# Nanobody loops on a zinc ribbon domain-containing protein

The target is a zinc ribbon domain-containing protein from Bacteroidota, and the binder is a nanobody; both are numbered sequentially along the chains shown.

Target sequence: MDKELAKYIIKYYGGLLNDYERKAYQHILSMSKLGWRRKNKKLLKAYESKGWISTDPKVLELIKNGTEEFFRITAQRILNDHNEQIFINNCSKCKKLTRTPEARQCRHCGNKWFDESKPE

Starting nanobody, the first baseline: QVQLQESGGGLVQAGGSLRLSCAASGRTFDLFTMGWFRQAPGKEREFVAAVLWNYGATYYADSVKGRFTISRDNAKNTVFLQMNSLKPEDTAVYYCAGTTDNRVRFSPSSVDYWGKGTQVTVSS

Co-folded model of the target and the binder:
């Protein structure tokens, strides 16, 4: 799956994450915020006790190959399991992904389709 | 308009593999999604797999997940269905399909172009 599409799905359809995926995503965000402070074991234990990072092997397995791979695999699972709930808003003219599911104008070619959404 | 032509069907033993091809010609830029449906005797046509045109995102029916792989070659306007670990229940006519709908959802009512179909028979 393309990196841009994976980010789009995770951003706008994050309610479709399962419990392990939610914990993995929170772990990624928390580790990013910590940065170099990840060396501080007391701080890590505090984060773990609050559920902001995880030591669960099932959660760590999801992120073992890095953040980009986690997004790609997780977005692919969401697309496979919940495709009827997902609207991939591609421009009808240039075929490129728009910014949001609700966008009515393509940021790439300027095409507008809110006028084309009405059948009359 | 768009014409779709399947190839690669045939007879195979259970546990075997086949690769189907679907070549698209004509106004192929109008397509958002290509995929495969199948129809067994006495059953309704059912979804198998789909691939989005631009971003290469794929999705599958539950019955084929982990066994079938859809892929595409944009330069040749061709879609492939690699079918592994074939079962007798996979026996059907397989139809290539294409839609001009920019949605992910791929159903018989959303298909704008059908191929003629290719027979796949899986013997036990």
């Amino acid at each position: 799956m393309d990196k841009e599409l994976a980010k789009y799905i995770i951003k706008y359809y994050g309610g479709l994450l399962n419990d392990y995926e939610r914990k993995a995503y929170q772990h990624i965000l928390s580790m990013s915020k910590l940065g170099w402070r990840r060396k501080n074991k007391k701080l890590l234990k505090a984060y773990e006790s609050k559920g902001w990072i995880s030591t669960d092997p099932k959660v760590l397995e999801l992120i073992k190959n890095g953040t980009e791979e986690f997004f790609r695999i997780t977005a692919q699972r969401i697309l496979n399991d919940h495709n009827e709930q997902i609207f991939i808003n591609n421009c009808s003219k240039c075929k490129k992904l728009t910014r949001t599911p609700e966008a009515r104008q393509c940021r790439h070619c300027g095409n507008k389709w809110f006028d084309e959404s009405k059948p009359e | 308009q768009v014409q779709l032509q399947e190839s690669g069907g045939g007879l195979v033993q259970a546990g075997g593999s086949l690769r189907l091809s679907c070549a698209a010609s004509g106004r192929t830029f109008d397509l958002f999604t290509m995929g495969w449906f199948r129809q067994a005797p006495g059953k309704e046509r059912e979804f198998v797999a789909a691939v989005l045109w631009n971003y290469g995102a794929t999705y599958y029916a539950d019955s084929v997940k982990g066994r079938f792989t859809i892929s595409r070659d944009n330069a040749k306007n061709t879609v492939f269905l690699q079918m592994n670990s074939l079962k007798p229940e996979d026996t059907a006519v397989y139809y290539c399909a294409g839609t001009t709908d920019n949605r992910v959802r791929f159903s018989p009512s959303s298909v704008d172009y059908w191929g003629k179909g290719t027979q796949v028979t899986v013997s036990s």

Every structure and every binding effect described here was computed, not measured, so each stands as an inference about this complex.

## CDR1, Y55 and the middle of CDR3

The first step combined D30F/L31F/R103K. In the baseline, D30 in CDR1 made a backbone hydrogen bond to the target's K95, its neighbour L31 had no steady partner, and R103 in CDR3 lay against the target's F87. The triple mutant was predicted to bind worse, and the baseline stayed as it was. None of the three new side chains could be placed with confidence, so the contacts offer no firm reason, and the blame cannot be divided among them.

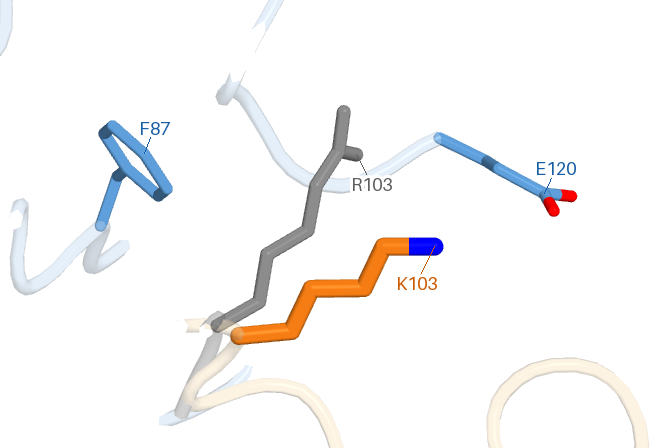
R103K in CDR3, with the old side chain in gray, the new one in orange and the target's F87 and E120 in blue. Each close-up shows one of several predicted models, with close polar atoms joined by dashes; only those that persist from model to model count as bonds in the text.

Next came Y55M/Y59W/V104I. Y55, in CDR2, touched the target's D2, L5, N90 and L97, and its side chain hydrogen-bonded to the backbone of L97. Y59, also in CDR2, covered L79, N80 and N83, while V104 in CDR3 sat among L79, N83, I86 and I88. Predicted affinity was essentially unchanged, and the baseline was kept. W59 and I104 met the same target residues as their predecessors. M55 still reached L5 and L97 and gained a backbone-to-backbone hydrogen bond with D2, which may have offset the lost tyrosine hydroxyl.

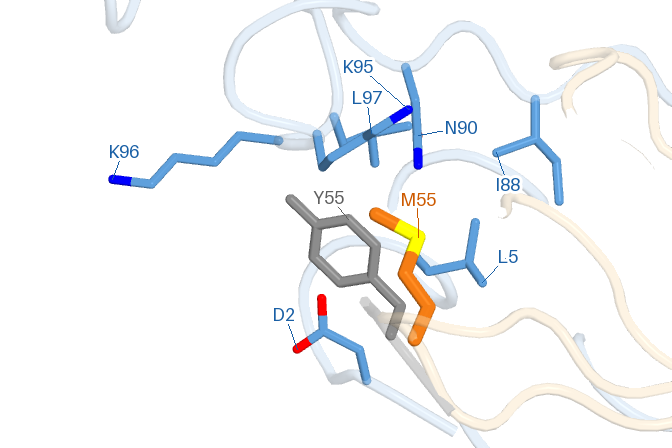
Y55M in CDR2, shown with target residues including D2, L5, N90 and L97.

The third step tested Y55F alone, removing only the hydroxyl from the tyrosine just described. Predicted binding was much weaker, so Y55 remained. The new ring had no reliable placement. Losing the hydroxyl, and with it the hydrogen bond to L97, is the likely culprit, but not a complete explanation: M55 lacked that group too and held up in company.

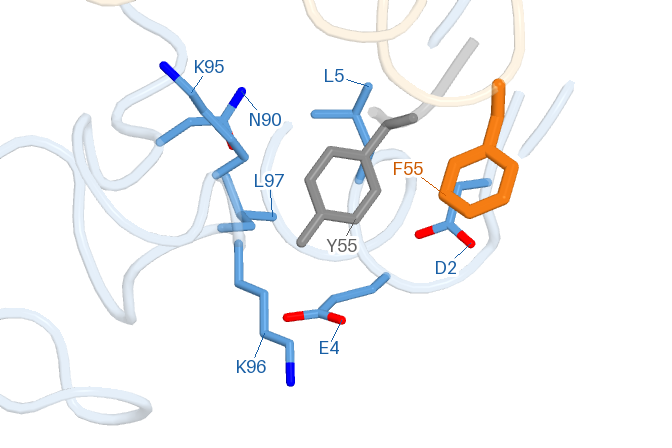
Y55F in CDR2, near the target's D2, L5, N90, K95 and L97.

## CDR3 from N102 to P108

N102S shortened a polar side chain in CDR3 that had hydrogen-bonded to the backbone of the target's N90. By the score the mutant was neither superior nor inferior, and N102 stayed in the baseline. S102 made only faint contact with F87, I88, N90 and P119. The original hydrogen bond was probably worth little on its own.

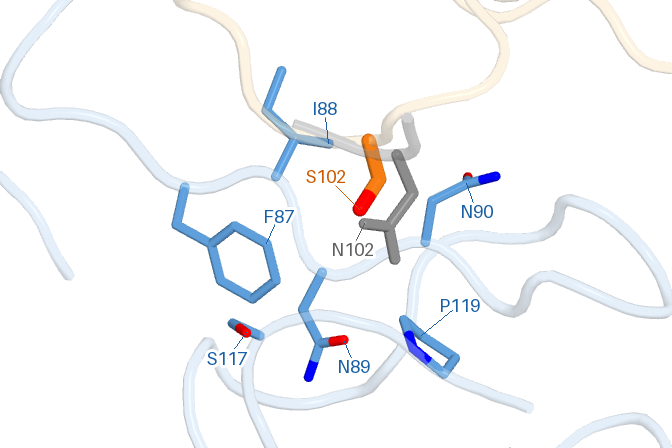
N102S in CDR3, surrounded by target residues including F87, I88, N90 and P119.

P108V changed a CDR3 residue with no steady target contact. The prediction barely moved, and P108 was retained. V108 found no partner either, which fits a position that seems to lie outside the working interface.

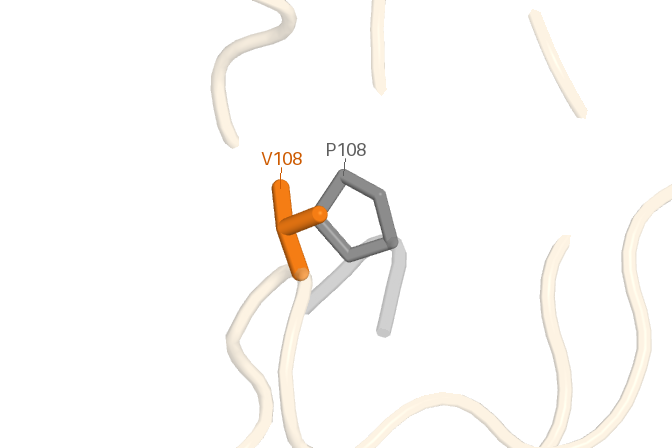
P108V in CDR3, where no target residue is close enough to be drawn.

The following step joined Y59L/N102R/F106R. Y59 still covered the target's L79, N80 and N83, N102 held the backbone of N90, and F106, further along CDR3, touched nothing steadily. This combination was predicted to bind better and became the new baseline. L59 kept to L79 and N83. R102 reached F87, N89, N90, E116 and P119, with hydrogen bonds to N89 and to the backbones of N90 and E116, plus a backbone-to-backbone one with I88. R106 hydrogen-bonded to N83 and to the backbone of N80. Long, charged arginines suit such polar surroundings, but the gain belongs to the trio, not to any one member. It also came despite the loss of a salt bridge between the binder's K65 and the target's D81.

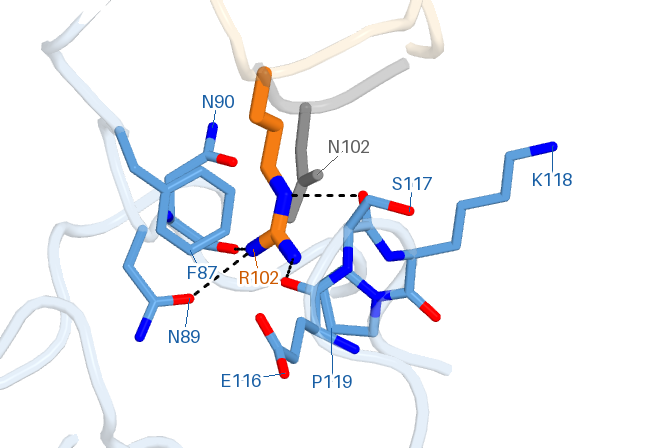
N102R in CDR3, with target residues including F87, N89, N90, E116 and P119.

## R102 and the CDR2 contacts

R102W replaced the new arginine, with all its polar contacts, by a large aromatic side chain. The mutant was inferior by the score, and R102 stayed. W102 kept only F87, and the nearby CDR1 residues F29 and F32 lost their contacts with the target's K93 and I88. A bulky, mostly nonpolar ring probably sits poorly among so many polar partners.

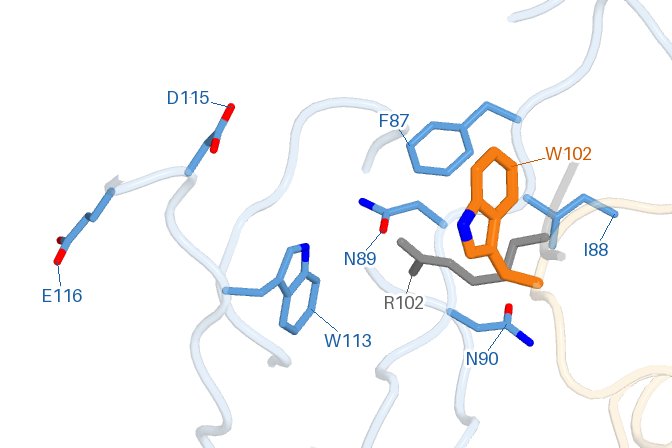
R102W in CDR3, beside target residues including F87, N89, N90 and E116.

Y55K returned to the CDR2 tyrosine. In this baseline Y55 touched the target's D2 and L5, bonded to D2 through its backbone, and used its side chain to hydrogen-bond to N90 and to the backbone of K95. The lysine was predicted to weaken binding severely, and Y55 was kept. K55 touched only D2. New contacts from the binder's D30, L31 and W53 did not rescue the design. The mutation removed an aromatic ring and brought a positive charge towards the target's K95 and K96, a plausible source of repulsion.

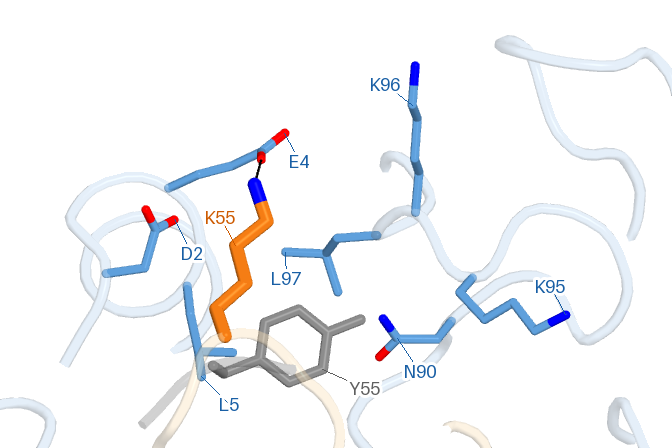
Y55K in CDR2, near target residues including D2, L5, N90, K95 and K96.

R102G went the other way from tryptophan, stripping position 102 of its side chain and of that side chain's contacts with F87, N89, N90, E116 and P119. Even so, predicted affinity hardly changed, and the baseline kept R102. The backbone hydrogen bond with I88 survived. The arginine's many contacts therefore seem to add little net benefit, perhaps because polar groups must give up water to make them.

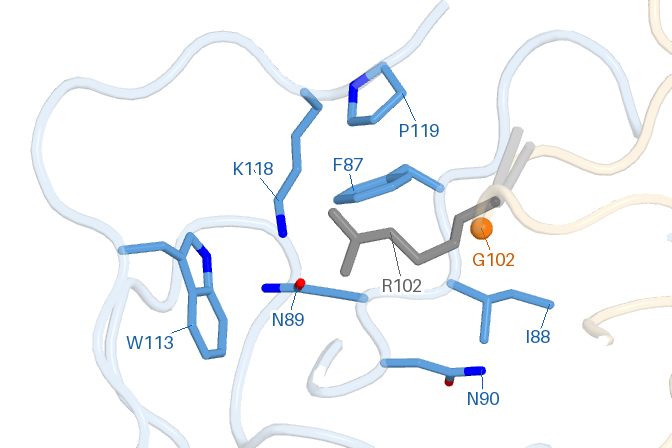
R102G in CDR3, with target residues including F87, I88, N89, N90 and P119.

T58I altered a CDR2 residue that met the target through a backbone hydrogen bond to Q76. The two versions were predicted to bind about equally well, and T58 was carried on. I58 made the same bond, as expected of a contact that does not use the side chain.

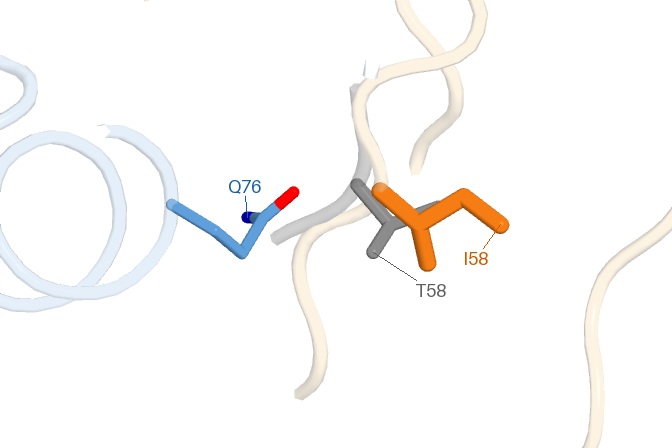
T58I in CDR2, next to the target's Q76.

N54Q lengthened a CDR2 amide that had only brushed the target's K95. It left the prediction much where it was, and N54 stayed. Q54 rested more fully against K95, while F29, F32 and R102 each lost a contact elsewhere. The gain and the losses may simply have cancelled.

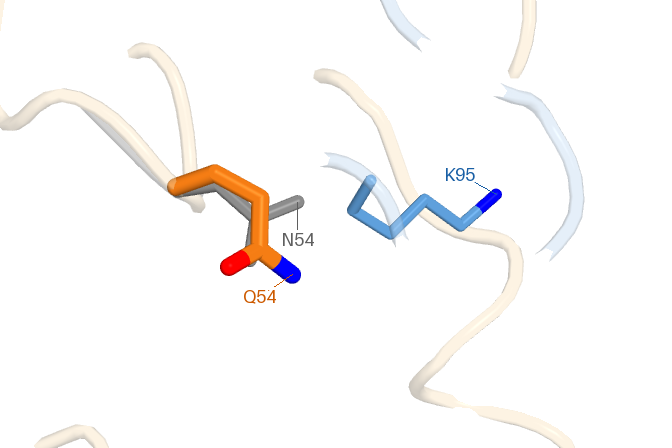
N54Q in CDR2, facing the target's K95.

## F29, position 59 and their neighbours

The next step was F29S/G56D/L59Y. F29, in CDR1, lay against the target's K93 and K95 and made a backbone hydrogen bond to K95; G56, in CDR2, lightly met M1; L59 covered L79 and N83. Together the mutations were predicted to bind worse, and none was adopted. S29 kept only a trace of contact with K95, D56 did no more than G56, and Y59 met the same residues as L59. Salt bridges from K65 to D81 and from R102 to E116 appeared without compensating. Losing the large F29 ring is a reasonable suspect, though not an isolated one.

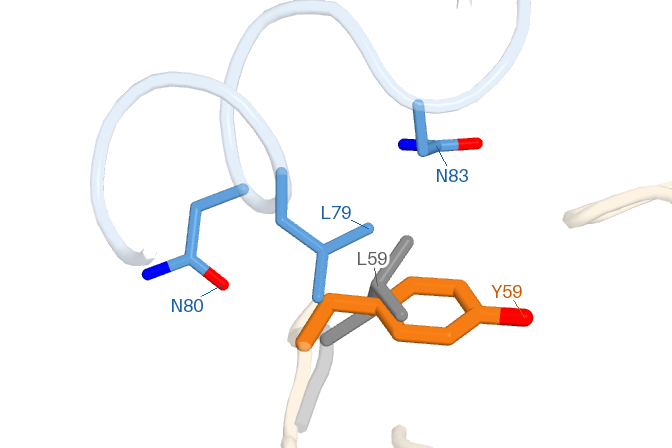
L59Y in CDR2, against the target's L79, N80 and N83.

F29S/T99I/R102G again removed the ring from F29 and the side chain from R102, and changed T99, a CDR3 residue without a steady target contact. Predicted affinity decreased, leaving the baseline intact. S29 only grazed K95, I99 touched nothing steadily, and G102 met I88 and N90 weakly, now without the backbone bond to I88. R102G had been neutral by itself, so suspicion falls on F29S, T99I or the combination.

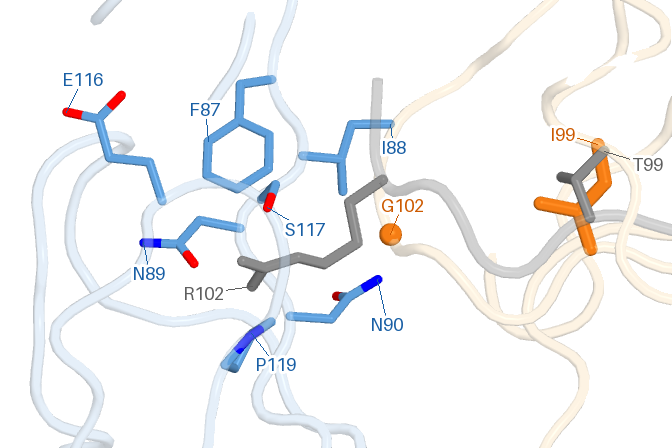
R102G and T99I in CDR3, with target residues including F87, I88, N89, N90 and P119.

L52F/A57H/L59Y enlarged three CDR2 residues. L52 had touched the target's L79, A57 had touched M1, and L59 had covered L79 and N83. The triple mutant was far inferior by the score and was dropped. None of the new side chains had a dependable placement. Crowding from the added bulk is possible, but its source cannot be singled out.

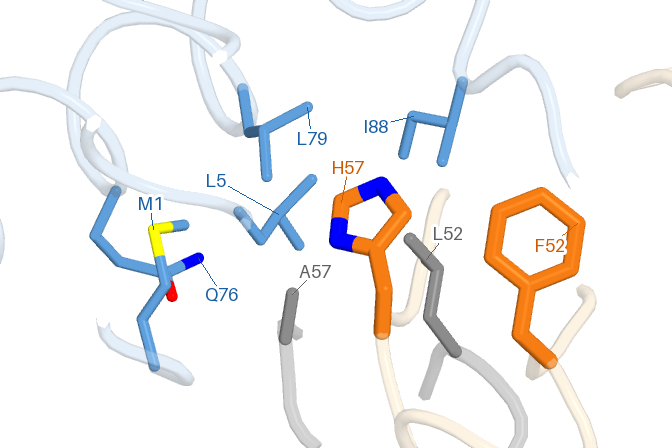
A57H and L52F in CDR2, near the target's M1, L5, Q76, L79 and I88.

## R103 and L59

R103Y exchanged the CDR3 arginine that lay against the target's F87 for an aromatic residue. This single mutation was predicted to strengthen binding, and Y103 entered the baseline. The tyrosine touched I86 as well as F87. An aromatic ring is a natural match for these two hydrophobic side chains, probably more so than a charged arginine.

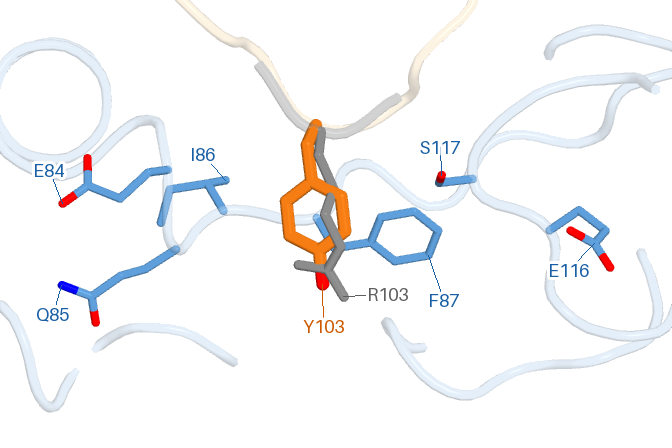
R103Y in CDR3, beside target residues including E84, I86 and F87.

L59F tested a ring at position 59 by itself, in place of the leucine touching the target's L79 and N83. Predicted binding was weaker, and L59 was retained. F59 kept L79 but lost N83. The flat, larger ring probably fills this site less well than the compact leucine.

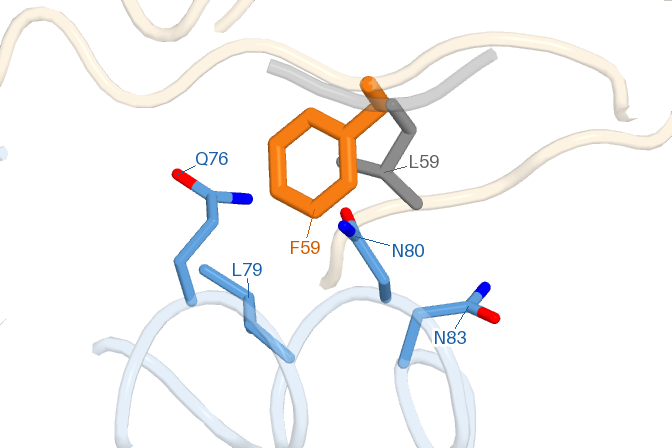
L59F in CDR2, with the target's Q76, L79, N80 and N83.

## Position 32 and the CDR1 edge

F32Y added a hydroxyl to a CDR1 ring that had touched the target's I88 and N90. The mutant was superior by the score, and Y32 joined the baseline. Y32 kept N90 but lost I88, while Y55 gained E4 and K96, and the side chain of N54 hydrogen-bonded to the backbone of K95. A more polar ring may suit N90, although no new hydrogen bond from Y32 was seen, so the contacts only partly explain the gain.

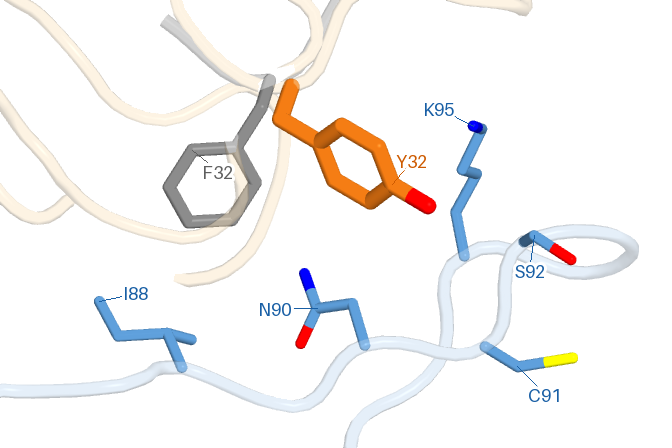
F32Y in CDR1, near the target's I88, N90, C91, S92 and K95.

F29S/Y32L/T33E changed CDR1 more broadly. F29 lay along K93, C94 and K95 and held K95 through its backbone, Y32 touched N90, and T33 had no steady contact. Predicted binding was far weaker, and the baseline stood. S29 scarcely met K95, L32 touched N90 and K95, and E33 remained without a partner. Y55 also lost E4 and K96. Removing two aromatic rings likely hurt, though their shares cannot be separated.

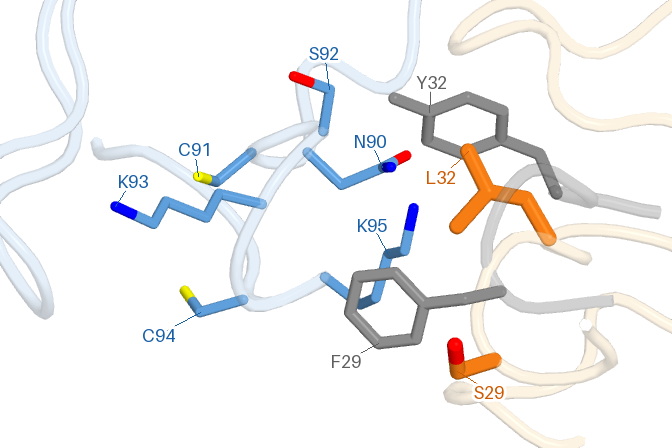
Y32L and F29S in CDR1, with target residues including N90, K93, C94 and K95.

## The assembled interface

The best design overall was therefore the baseline carrying F32Y/Y59L/N102R/R103Y/F106R, predicted to bind far better than the starting nanobody, with moderate confidence in its modelled interface.

Final nanobody: QVQLQESGGGLVQAGGSLRLSCAASGRTFDLYTMGWFRQAPGKEREFVAAVLWNYGATLYADSVKGRFTISRDNAKNTVFLQMNSLKPEDTAVYYCAGTTDRYVRRSPSSVDYWGKGTQVTVSS

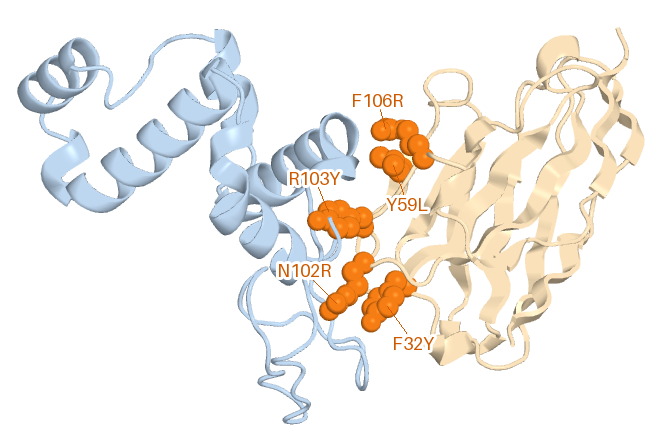
The whole final complex, with the target in pale blue, the nanobody in pale orange and the side chains that differ from the start as orange spheres.

## What this target wants from a binder

The predictions favor a tyrosine at position 55 above all. It meets the target's D2, L5 and L97, and both phenylalanine and lysine there were costly; methionine was tolerated only alongside other mutations. They also favor aromatic rings at two more places: Y103 against the target's I86 and F87, and Y32 beside N90. F29, along K93 to K95, is probably worth keeping, since every combination containing F29S lost ground, but it was never tested alone.

Position 59 calls for a compact aliphatic side chain against L79 and N83. Phenylalanine was worse there by itself, and the returns to tyrosine failed only in combinations. R106, which reaches N80 and N83, arrived in a successful trio, so its own value is unproven.

Position 102 is more forgiving: arginine and glycine scored alike, and only tryptophan was clearly unwelcome by itself. Positions 54, 58 and 108 tolerated the single changes tried. What to avoid is bulk at 59 and 102, and a positive charge at 55, close to the target's own lysines. Nor is a longer list of contacts a safe guide: the K65 salt bridge to D81 vanished in a better design and returned in worse ones.